# Binding the Lysine Loop of a Sphingomonas Ester Cyclase

A lysine stood out at this site on an ester cyclase from an unclassified Sphingomonas. It sat where a short polar loop entered a helix, offering a positive charge, a greasy stem and backbone for hydrogen bonding. All structures and outcomes here came from computation, not from measurements of binding.

The target, possibly one domain of the enzyme: MTTPEVQAGLTMEIYEGFKLNQTKRWNAIVHPDVMTNSPAGRDIAGREALQSWIKAFHVAFDLRVDLIDHYLAGDRGLVTINLHWKHDRGAFFGLEPTGQSGTSIESFILQLKDGLVTHFTVADQSLDLAIYLHEQGMEMPRRATPPALIAG

The starting 83-residue minibinder: GRRATSLRAVADVPRDALKDADLLLLDRDGRTIYEVDTSNARFVDGDTRAVIDADVPNLEVESVELMPDGAPAPLEVPVELRP

The two are predicted to dock like this:
């Protein structure tokens, strides 16, 4: 039997792993075959792919993340954050850092089975990032390829 | 933090604790800015002390911690950072 406190712990682990770029903490709470959908890519299969996407963001951007809300009810969870990004760490889709910043409110919408996250959907207001990339000469991406892995 | 291009970490852990573990380089806000896998660890003192040497990108590092697979939090380890 899962209590509200145990369930809320899972959503805090999702938040902290993202915030601190420590998604290996998710290996105990995210299913290896999790399906991820986000503005950066649809039907991304696997926990490693999800973790690689998050690492790619932290490689390119200084990300400051504040928690707005989180909860878990039954097999559904939500983590809502205020994401502040600054492009000052590394290249992103070939664009070298410019020092520009933006913000967004993002929600991680989670579906669980047997206590593990099986679906990870990002709903965000990343229009600031899209405008930034477009102003730097990128066409608006319809499907992004992840940057090279940051491990090594 | 210190700028580093290589490191040596010493972890007093059994060999099985390093299976699928990572060594995390952290900034002053506790965020991971780089990961070093532990697959090349050398064990001394009968499998209870691991020595990990790695080259790293020229990074400003505040601390280095070990992240065992699935752990709720990383563990601080002694480290020597070299510029």
């Amino acid at each position: 039997m899962t209590t509200p406190e145990v369930q809320a712990g899972l959503t805090m682990e999702i938040y902290e792993g993202f915030k601190l770029n420590q998604t290996k903490r998710w290996n105990a709470i995210v299913h290896p075959d999790v399906m991820t959908n986000s503005p950066a890519g649809r039907d991304i299969a696997g926990r490693e792919a999800l973790q690689s996407w998050i690492k790619a963001f932290h490689v390119a951007f200084d990300l400051r993340v504040d928690l707005i809300d989180h909860y878990l009810a039954g097999d559904r969870g939500l983590v809502t954050i205020n994401l502040h990004w600054k492009h000052d760490r590394g290249a992103f889709f070939g664009l070298e850092p410019t020092g520009q910043s933006g913000t967004s409110i993002e929600s991680f919408i989670l579906q669980l089975k047997d206590g593990l996250v099986t679906h990870f959907t990002v709903a965000d207001q990343s229009l600031d990032l899209a405008i930034y990339l477009h102003e730097q000469g990128m066409e608006m991406p319809r499907r992004a390829t992840p940057p090279a892995l940051i491990a090594g | 933090g210190r700028r580093a291009t290589s490191l040596r970490a010493v972890a007093d852990v059994p060999r099985d604790a390093l299976k699928d573990a990572d060594l995390l380089l952290l900034d002053r806000d506790g965020r991971t800015i780089y990961e070093v896998d532990t697959s090349n660890a050398r064990f001394v003192d009968g499998d209870t002390r691991a020595v990990i040497d790695a080259d790293v990108p020229n990074l400003e590092v505040e601390s280095v911690e070990l992240m065992p697979d699935g752990a709720p939090a990383p563990l601080e380890v002694p480290v020597e950072l070299r510029p």

That lysine was the target's Lys24. Each design was made from the best design so far and compared with it, and changes were carried forward only where stated.

## The binder's loops and neighboring strands

The first design was D27R/D69E. In the binder's loops, Asp27 had formed a salt bridge with target Arg89, and Asp69 a hydrogen bond with target Asn27. Predicted affinity fell sharply, and no reliable pose emerged. An arginine facing another arginine may have been repelled, though the two changes were not separated.

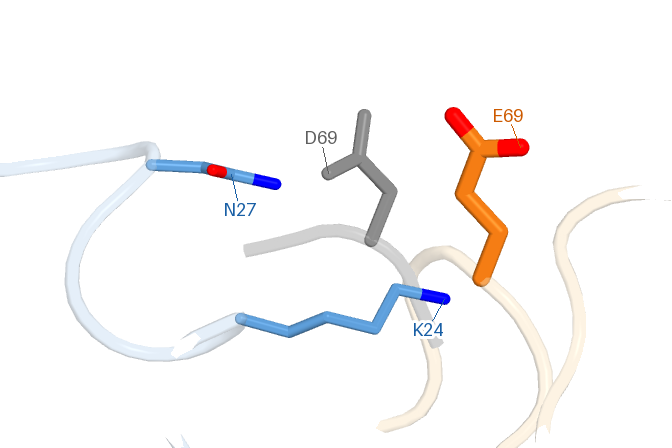
D69E near target Lys24 and Asn27, with the old side chain gray, the new one orange and target residues blue. Dashes in these pictures mark polar contacts in a single prediction; the text follows the consensus of the predictions, so the two can differ.

T32D changed a binder loop threonine that hydrogen-bonded to target Leu20 and Asn21 through both backbone and side chain. Computed binding went down, and the placement became uncertain. Aspartate normally cannot donate a side-chain hydrogen bond, and its charge probably sat poorly beside backbone carbonyls.

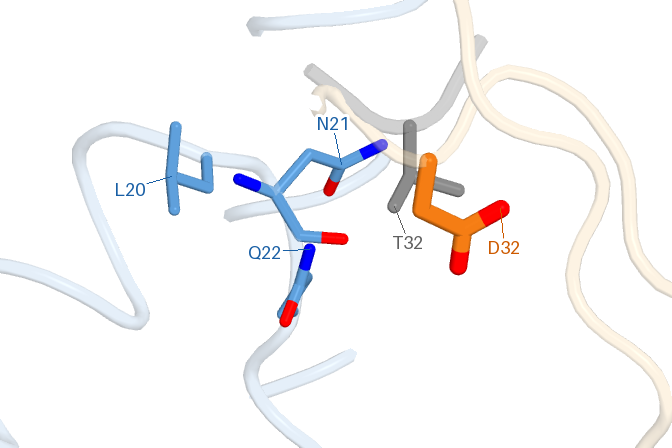
T32D beside target Leu20, Asn21 and Gln22.

L24M/D69E combined a change at binder Leu24, a strand residue resting on target Gln22, with a longer acid in place of the Asp69 that bonded to target Asn27. The design ranked lower and had no dependable pose. Either methionine's flexibility or glutamate's extra reach could have disturbed the fit.

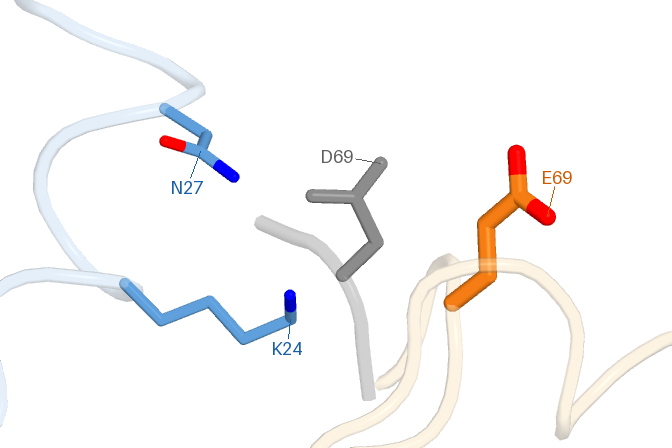
D69E near target Lys24 and Asn27, laid onto the earlier pose.

D27E/E35Y altered two binder acids, Asp27 and strand residue Glu35, which paired with target Arg89 and Lys55 respectively. Predicted binding was greatly reduced. With no trustworthy pose the cause stayed unclear, although tyrosine both removed a charge and added bulk.

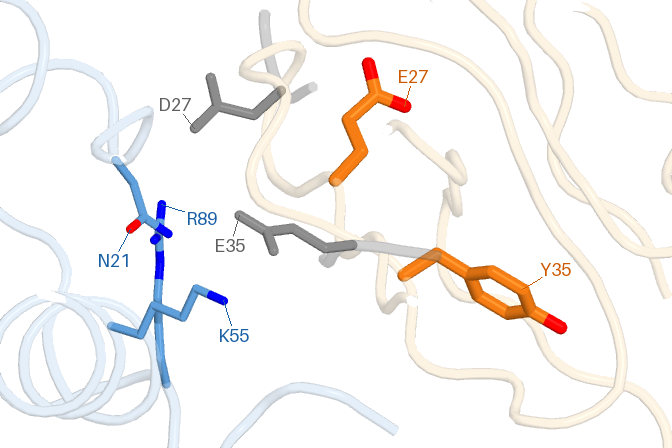
E35Y and D27E with target Asn21, Lys55 and Arg89, laid onto the earlier pose.

In L26I/R31N/D69L, the most connected residue replaced was binder Arg31. It lay against target Leu20, formed a salt bridge with Asp62 and bonded to the Leu63 backbone, despite the like charge of Arg89 nearby. Binder Leu26 only grazed target Gln22, while binder Asp69 bonded to target Asn27. Predicted affinity was far lower, and no pose was convincing. Asparagine lacks arginine's reach and charge, and leucine's side chain cannot hydrogen-bond, so several losses may have added up.

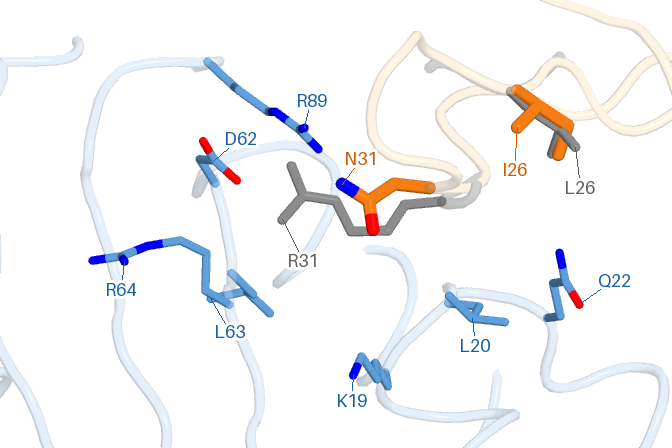
R31N and L26I near target Leu20, Gln22, Asp62 and Leu63, laid onto the earlier pose.

A71I/P72L enlarged two binder loop residues facing target Arg25, which Ala71 brushed and Pro72 held by a backbone hydrogen bond. Computed binding went down, with no secure placement. Larger hydrophobic groups may have crowded this polar surface.

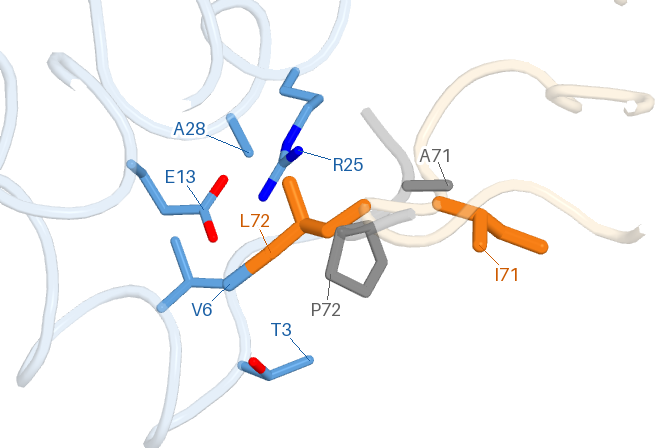
P72L and A71I near target Glu13, Arg25 and Ala28.

## The face toward target Asn21, Lys24 and Lys55

D22E/T32N/E35S changed binder Asp22, which packed and formed a salt bridge with target Lys24; binder Thr32, bonded to target Leu20 and Asn21; and binder Glu35, paired with target Lys55. Predicted affinity rose greatly, and all three changes were carried forward.

Binder Glu22 still lay against target Lys24, but the salt bridge passed to binder Asp69, which also packed on target Asn27. Binder Gly70 gained a backbone-to-backbone bond with that lysine. Binder Asn32 kept most of threonine's bonds, perhaps because a neutral amide can donate where aspartate cannot, and binder Ser35 hardly reached target Lys55. No single change could be credited.

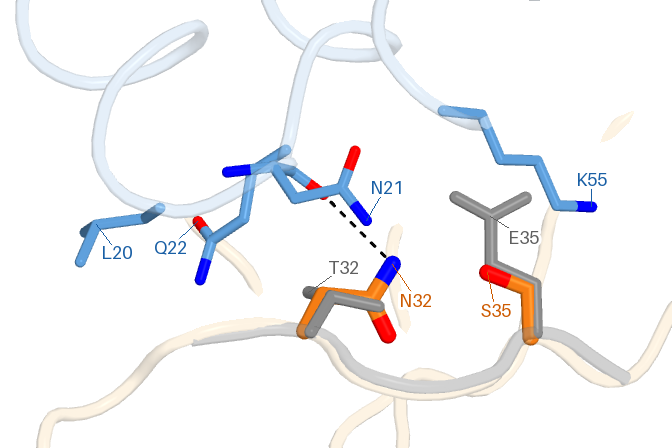
T32N and E35S with target Leu20, Asn21, Gln22 and Lys55.

M67L replaced a binder strand methionine lying across target Gln22, Lys24 and Arg25. The design ranked higher and became the best design so far. Leucine still covered the target's Lys24 and Arg25, though it left Gln22, and binder Asp69 stopped packing on the lysine. Added contacts therefore did not explain the gain; a less flexible side chain may have settled more easily against those long stems.

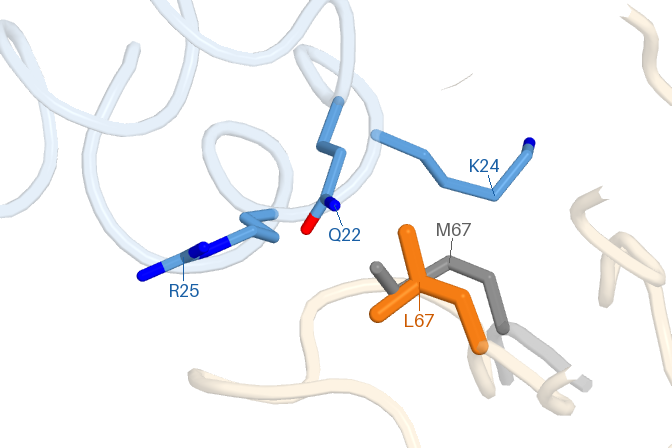
M67L against target Gln22, Lys24 and Arg25.

L26F/G30S changed two binder residues at target Gln22: Leu26 skimmed it, and Gly30 bonded to it through the backbone. Predicted binding was much reduced, and the pose was unresolved. The ring may have been too large, or the loop may have needed a backbone shape that glycine adopts most easily.

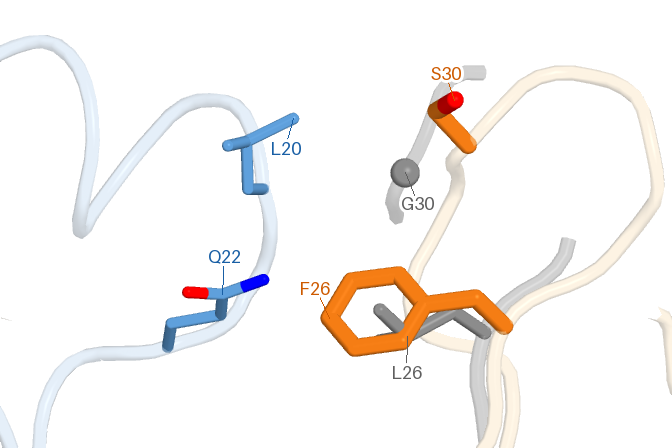
G30S and L26F near target Leu20 and Gln22, laid onto the earlier pose.

## The loops facing target Arg25 and Arg64

K19R/D29A/P72H involved binder Lys19, a helix residue without a steady contact; binder Asp29, now in a salt bridge with target Arg64; and binder Pro72, backbone-bonded to target Arg25. Predicted affinity fell. Binder His72 kept the backbone bond, Arg19 found no partner, and Leu67 reached target Gln22. Binder Ala29 merely brushed target Leu20, making the lost salt bridge a plausible cause.

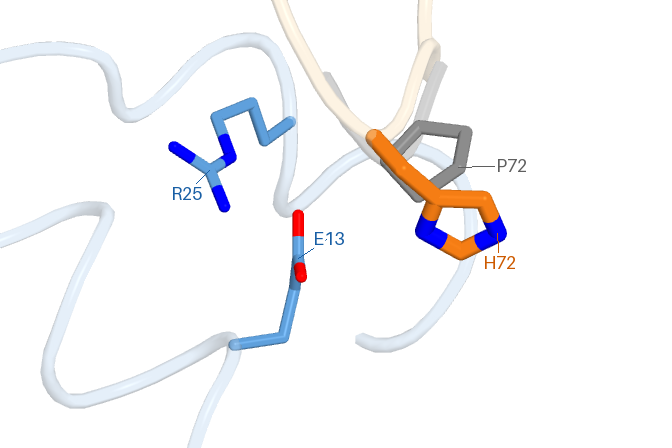
P72H near target Glu13 and Arg25.

P68L/P72H/V79S again replaced the binder proline bonded to target Arg25, along with binder Pro68 and Val79, neither in lasting contact. Computed binding was essentially unchanged, so the changes were not kept. Binder His72 added packing and a hydrogen bond with target Glu13, binder Glu22 paired with target Lys55, and binder Leu67 met target Gln22. Binder Asp69 lost its bridge to target Lys24, so gains and losses may have cancelled.

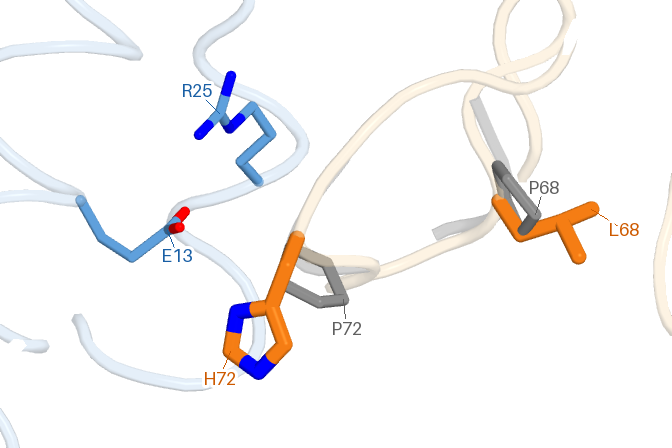
P72H and P68L with target Glu13 and Arg25.

N58D/P68L/P72H made the same two proline changes, at the binder's noncontacting Pro68 and its Pro72 beside target Arg25, and replaced binder Asn58, also out of contact. This design ranked far lower. Binder His72 made no steady contact, Leu67 came off target Lys24 and Arg25, and binder Asp20 lost its backbone bond to that lysine. Binder Asp58 had no steady target contact either, so any effect from it was presumably indirect.

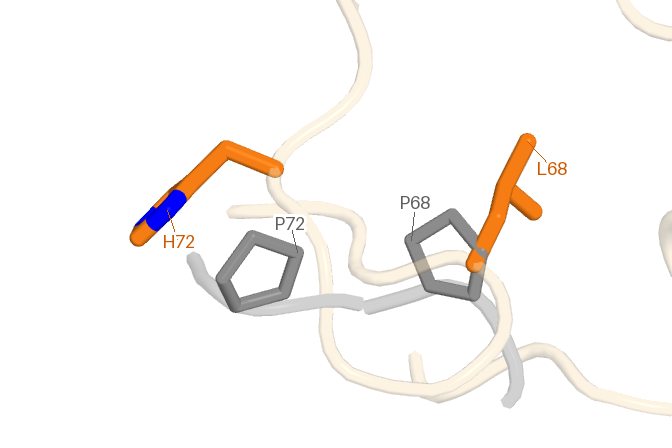
P72H and P68L, with the old binder laid onto the new pose.

D29A alone removed the binder's partner for target Arg64. Predicted affinity dropped steeply. Alanine only grazed target Leu20, and the losses spread: binder Asn32 lost a bond to the target's Asn21 backbone, while binder Asp69 and Gly70 lost their bonds to target Lys24. The salt bridge seemed to help position the wider interface.

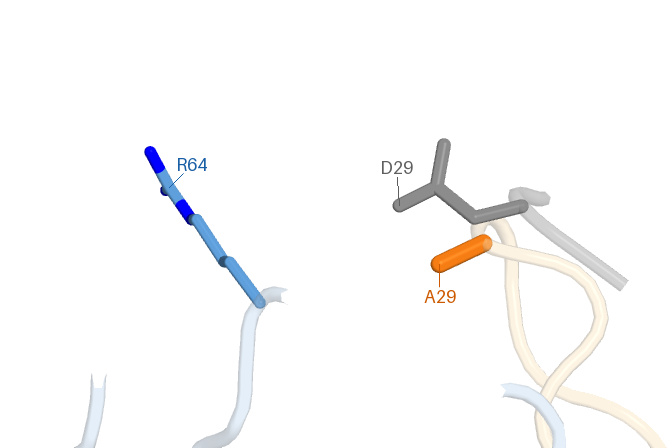
D29A opposite target Arg64.

P14S/P72H replaced binder Pro14, a loop residue with no steady contact, and binder Pro72, backbone-bonded to target Arg25. Computed binding went up, and both changes were carried forward. Binder His72 kept that bond and again packed and hydrogen-bonded with target Glu13, a suitable partner for its polar ring. Binder Glu22 gained target Lys55 and binder Leu67 gained target Gln22, while binder Asp69 lost its salt bridge. Ser14 stayed out of contact. Since these same shifts had earlier brought no gain, contacts alone did not explain the result.

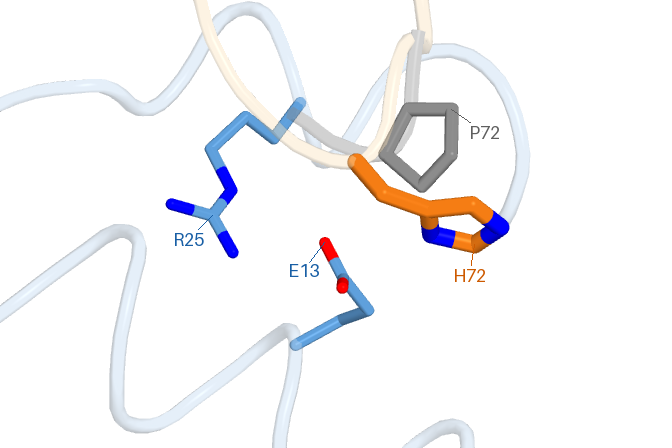
P72H beside target Glu13 and Arg25.

## The turn along target Lys24 and Arg25

L26V/G70N/H72F changed binder Leu26, lightly touching target Gln22; binder Gly70, backbone-bonded to target Lys24; and binder His72, engaged with target Glu13 and Arg25. Predicted affinity was much lower, with no credible pose. Phenylalanine cannot reproduce histidine's side-chain hydrogen bond, and replacing glycine may have strained the turn.

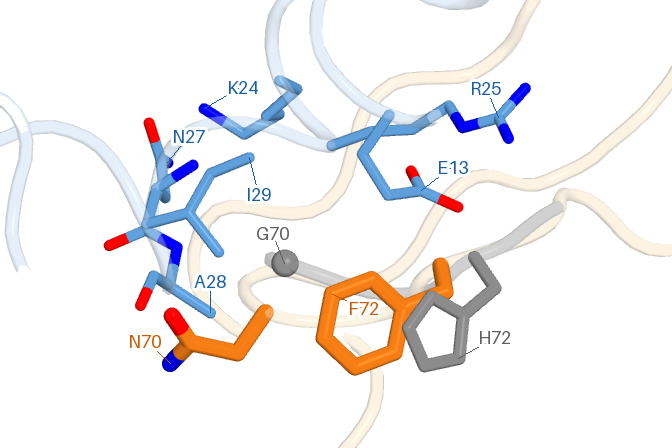
H72F and G70N near target Glu13, Lys24, Arg25 and Asn27.

A71N replaced the small binder alanine that just reached target Glu13 and Arg25. Computed binding went down sharply, and the binder could not be placed reliably. Alanine's slight contact may have concealed a tight space.

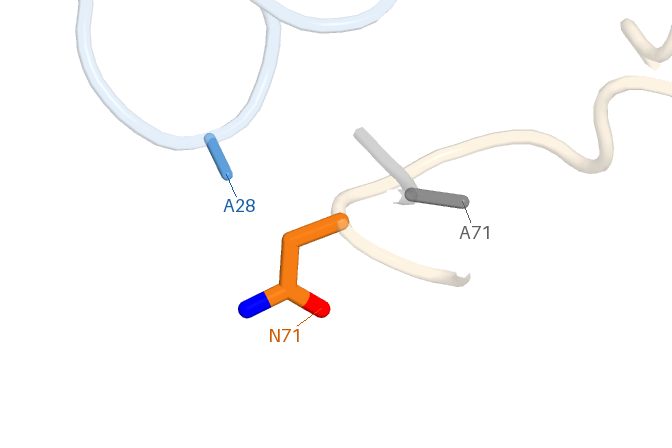
A71N near target Ala28.

G70P put proline at the binder glycine whose backbone bonded to target Lys24. Predicted binding was heavily reduced. That bond vanished and the pose shifted: binder Ile33 met target Arg89, and binder Tyr34 and Pro57 met target Val59. Binder Glu22 lost target Lys55, and binder Leu24 and Gly30 left target Gln22. Proline has no backbone NH and restricts the chain, either of which could have disrupted the turn.

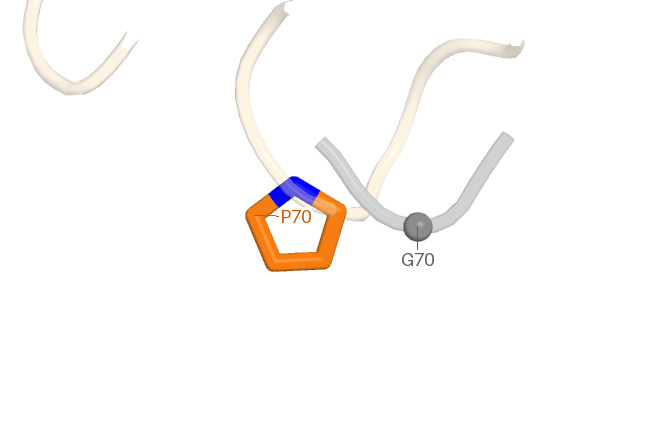
G70P, with the old binder laid onto the new pose.

A71R gave a long, charged side chain to the binder position where alanine brushed target Glu13 and Arg25. The design ranked far lower and yielded no firm pose. Isoleucine, asparagine and arginine differ chemically but are all larger than alanine, suggesting that size was the problem.

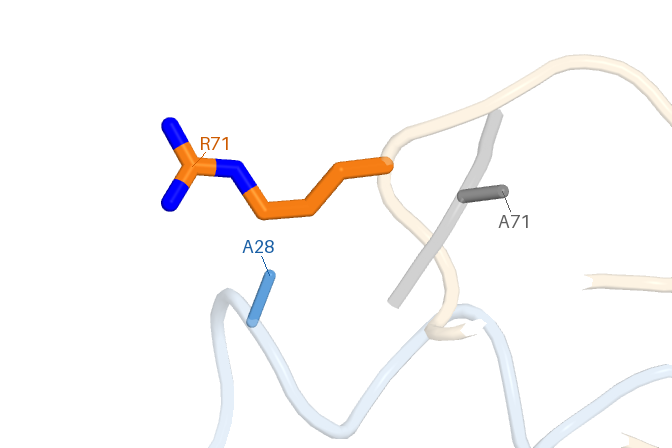
A71R near target Ala28.

D29N/L67W/A73V changed binder Asp29, paired with target Arg64; binder Leu67, spread across target Gln22, Lys24 and Arg25; and binder Ala73, skimming that last arginine. Predicted affinity fell a long way, leaving the pose uncertain. Asparagine, like alanine earlier, removed the charge opposite target Arg64, and tryptophan may have been too bulky.

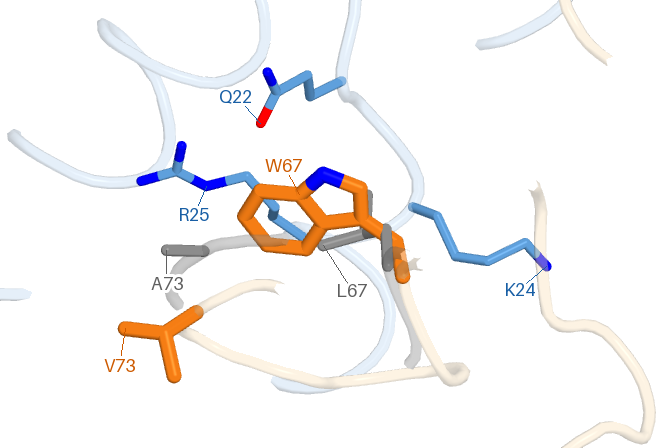
L67W and A73V near target Gln22, Lys24 and Arg25, laid onto the earlier pose.

## The interface as a whole

The best design overall carried P14S/D22E/T32N/E35S/M67L/P72H. It ranked far higher than the start and had a confidently predicted interface.

Its sequence: GRRATSLRAVADVSRDALKDAELLLLDRDGRNIYSVDTSNARFVDGDTRAVIDADVPNLEVESVELLPDGAHAPLEVPVELRP

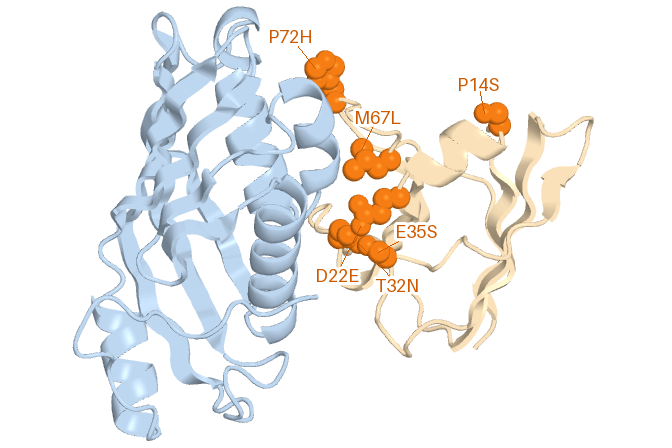
The final complex, with the target pale blue, the binder pale orange and side chains that differ from the start as orange spheres.

The predictions favored a binder that followed the target's Leu20 to Arg25 stretch with backbone hydrogen bonds, from binder positions 20, 30, 32, 70 and 72. Around these, they favored an acid at binder 29 for target Arg64, arginine at 31 for target Asp62, and a neutral hydrogen-bond donor at 32. Leucine at binder 67 suited the stems of target Lys24 and Arg25. The best design also offered Glu22 to target Lys55, Leu24 to target Gln22, Asp69 to target Asn27 and His72 to target Glu13, though none of these was tested alone.

The clearest things to avoid in the binder, by these predictions, were losing the acid at 29, adding one at 32, placing proline at 70 and enlarging Ala71. The turn beside target Lys24 and Arg25 fared best with its glycine and alanine left in place.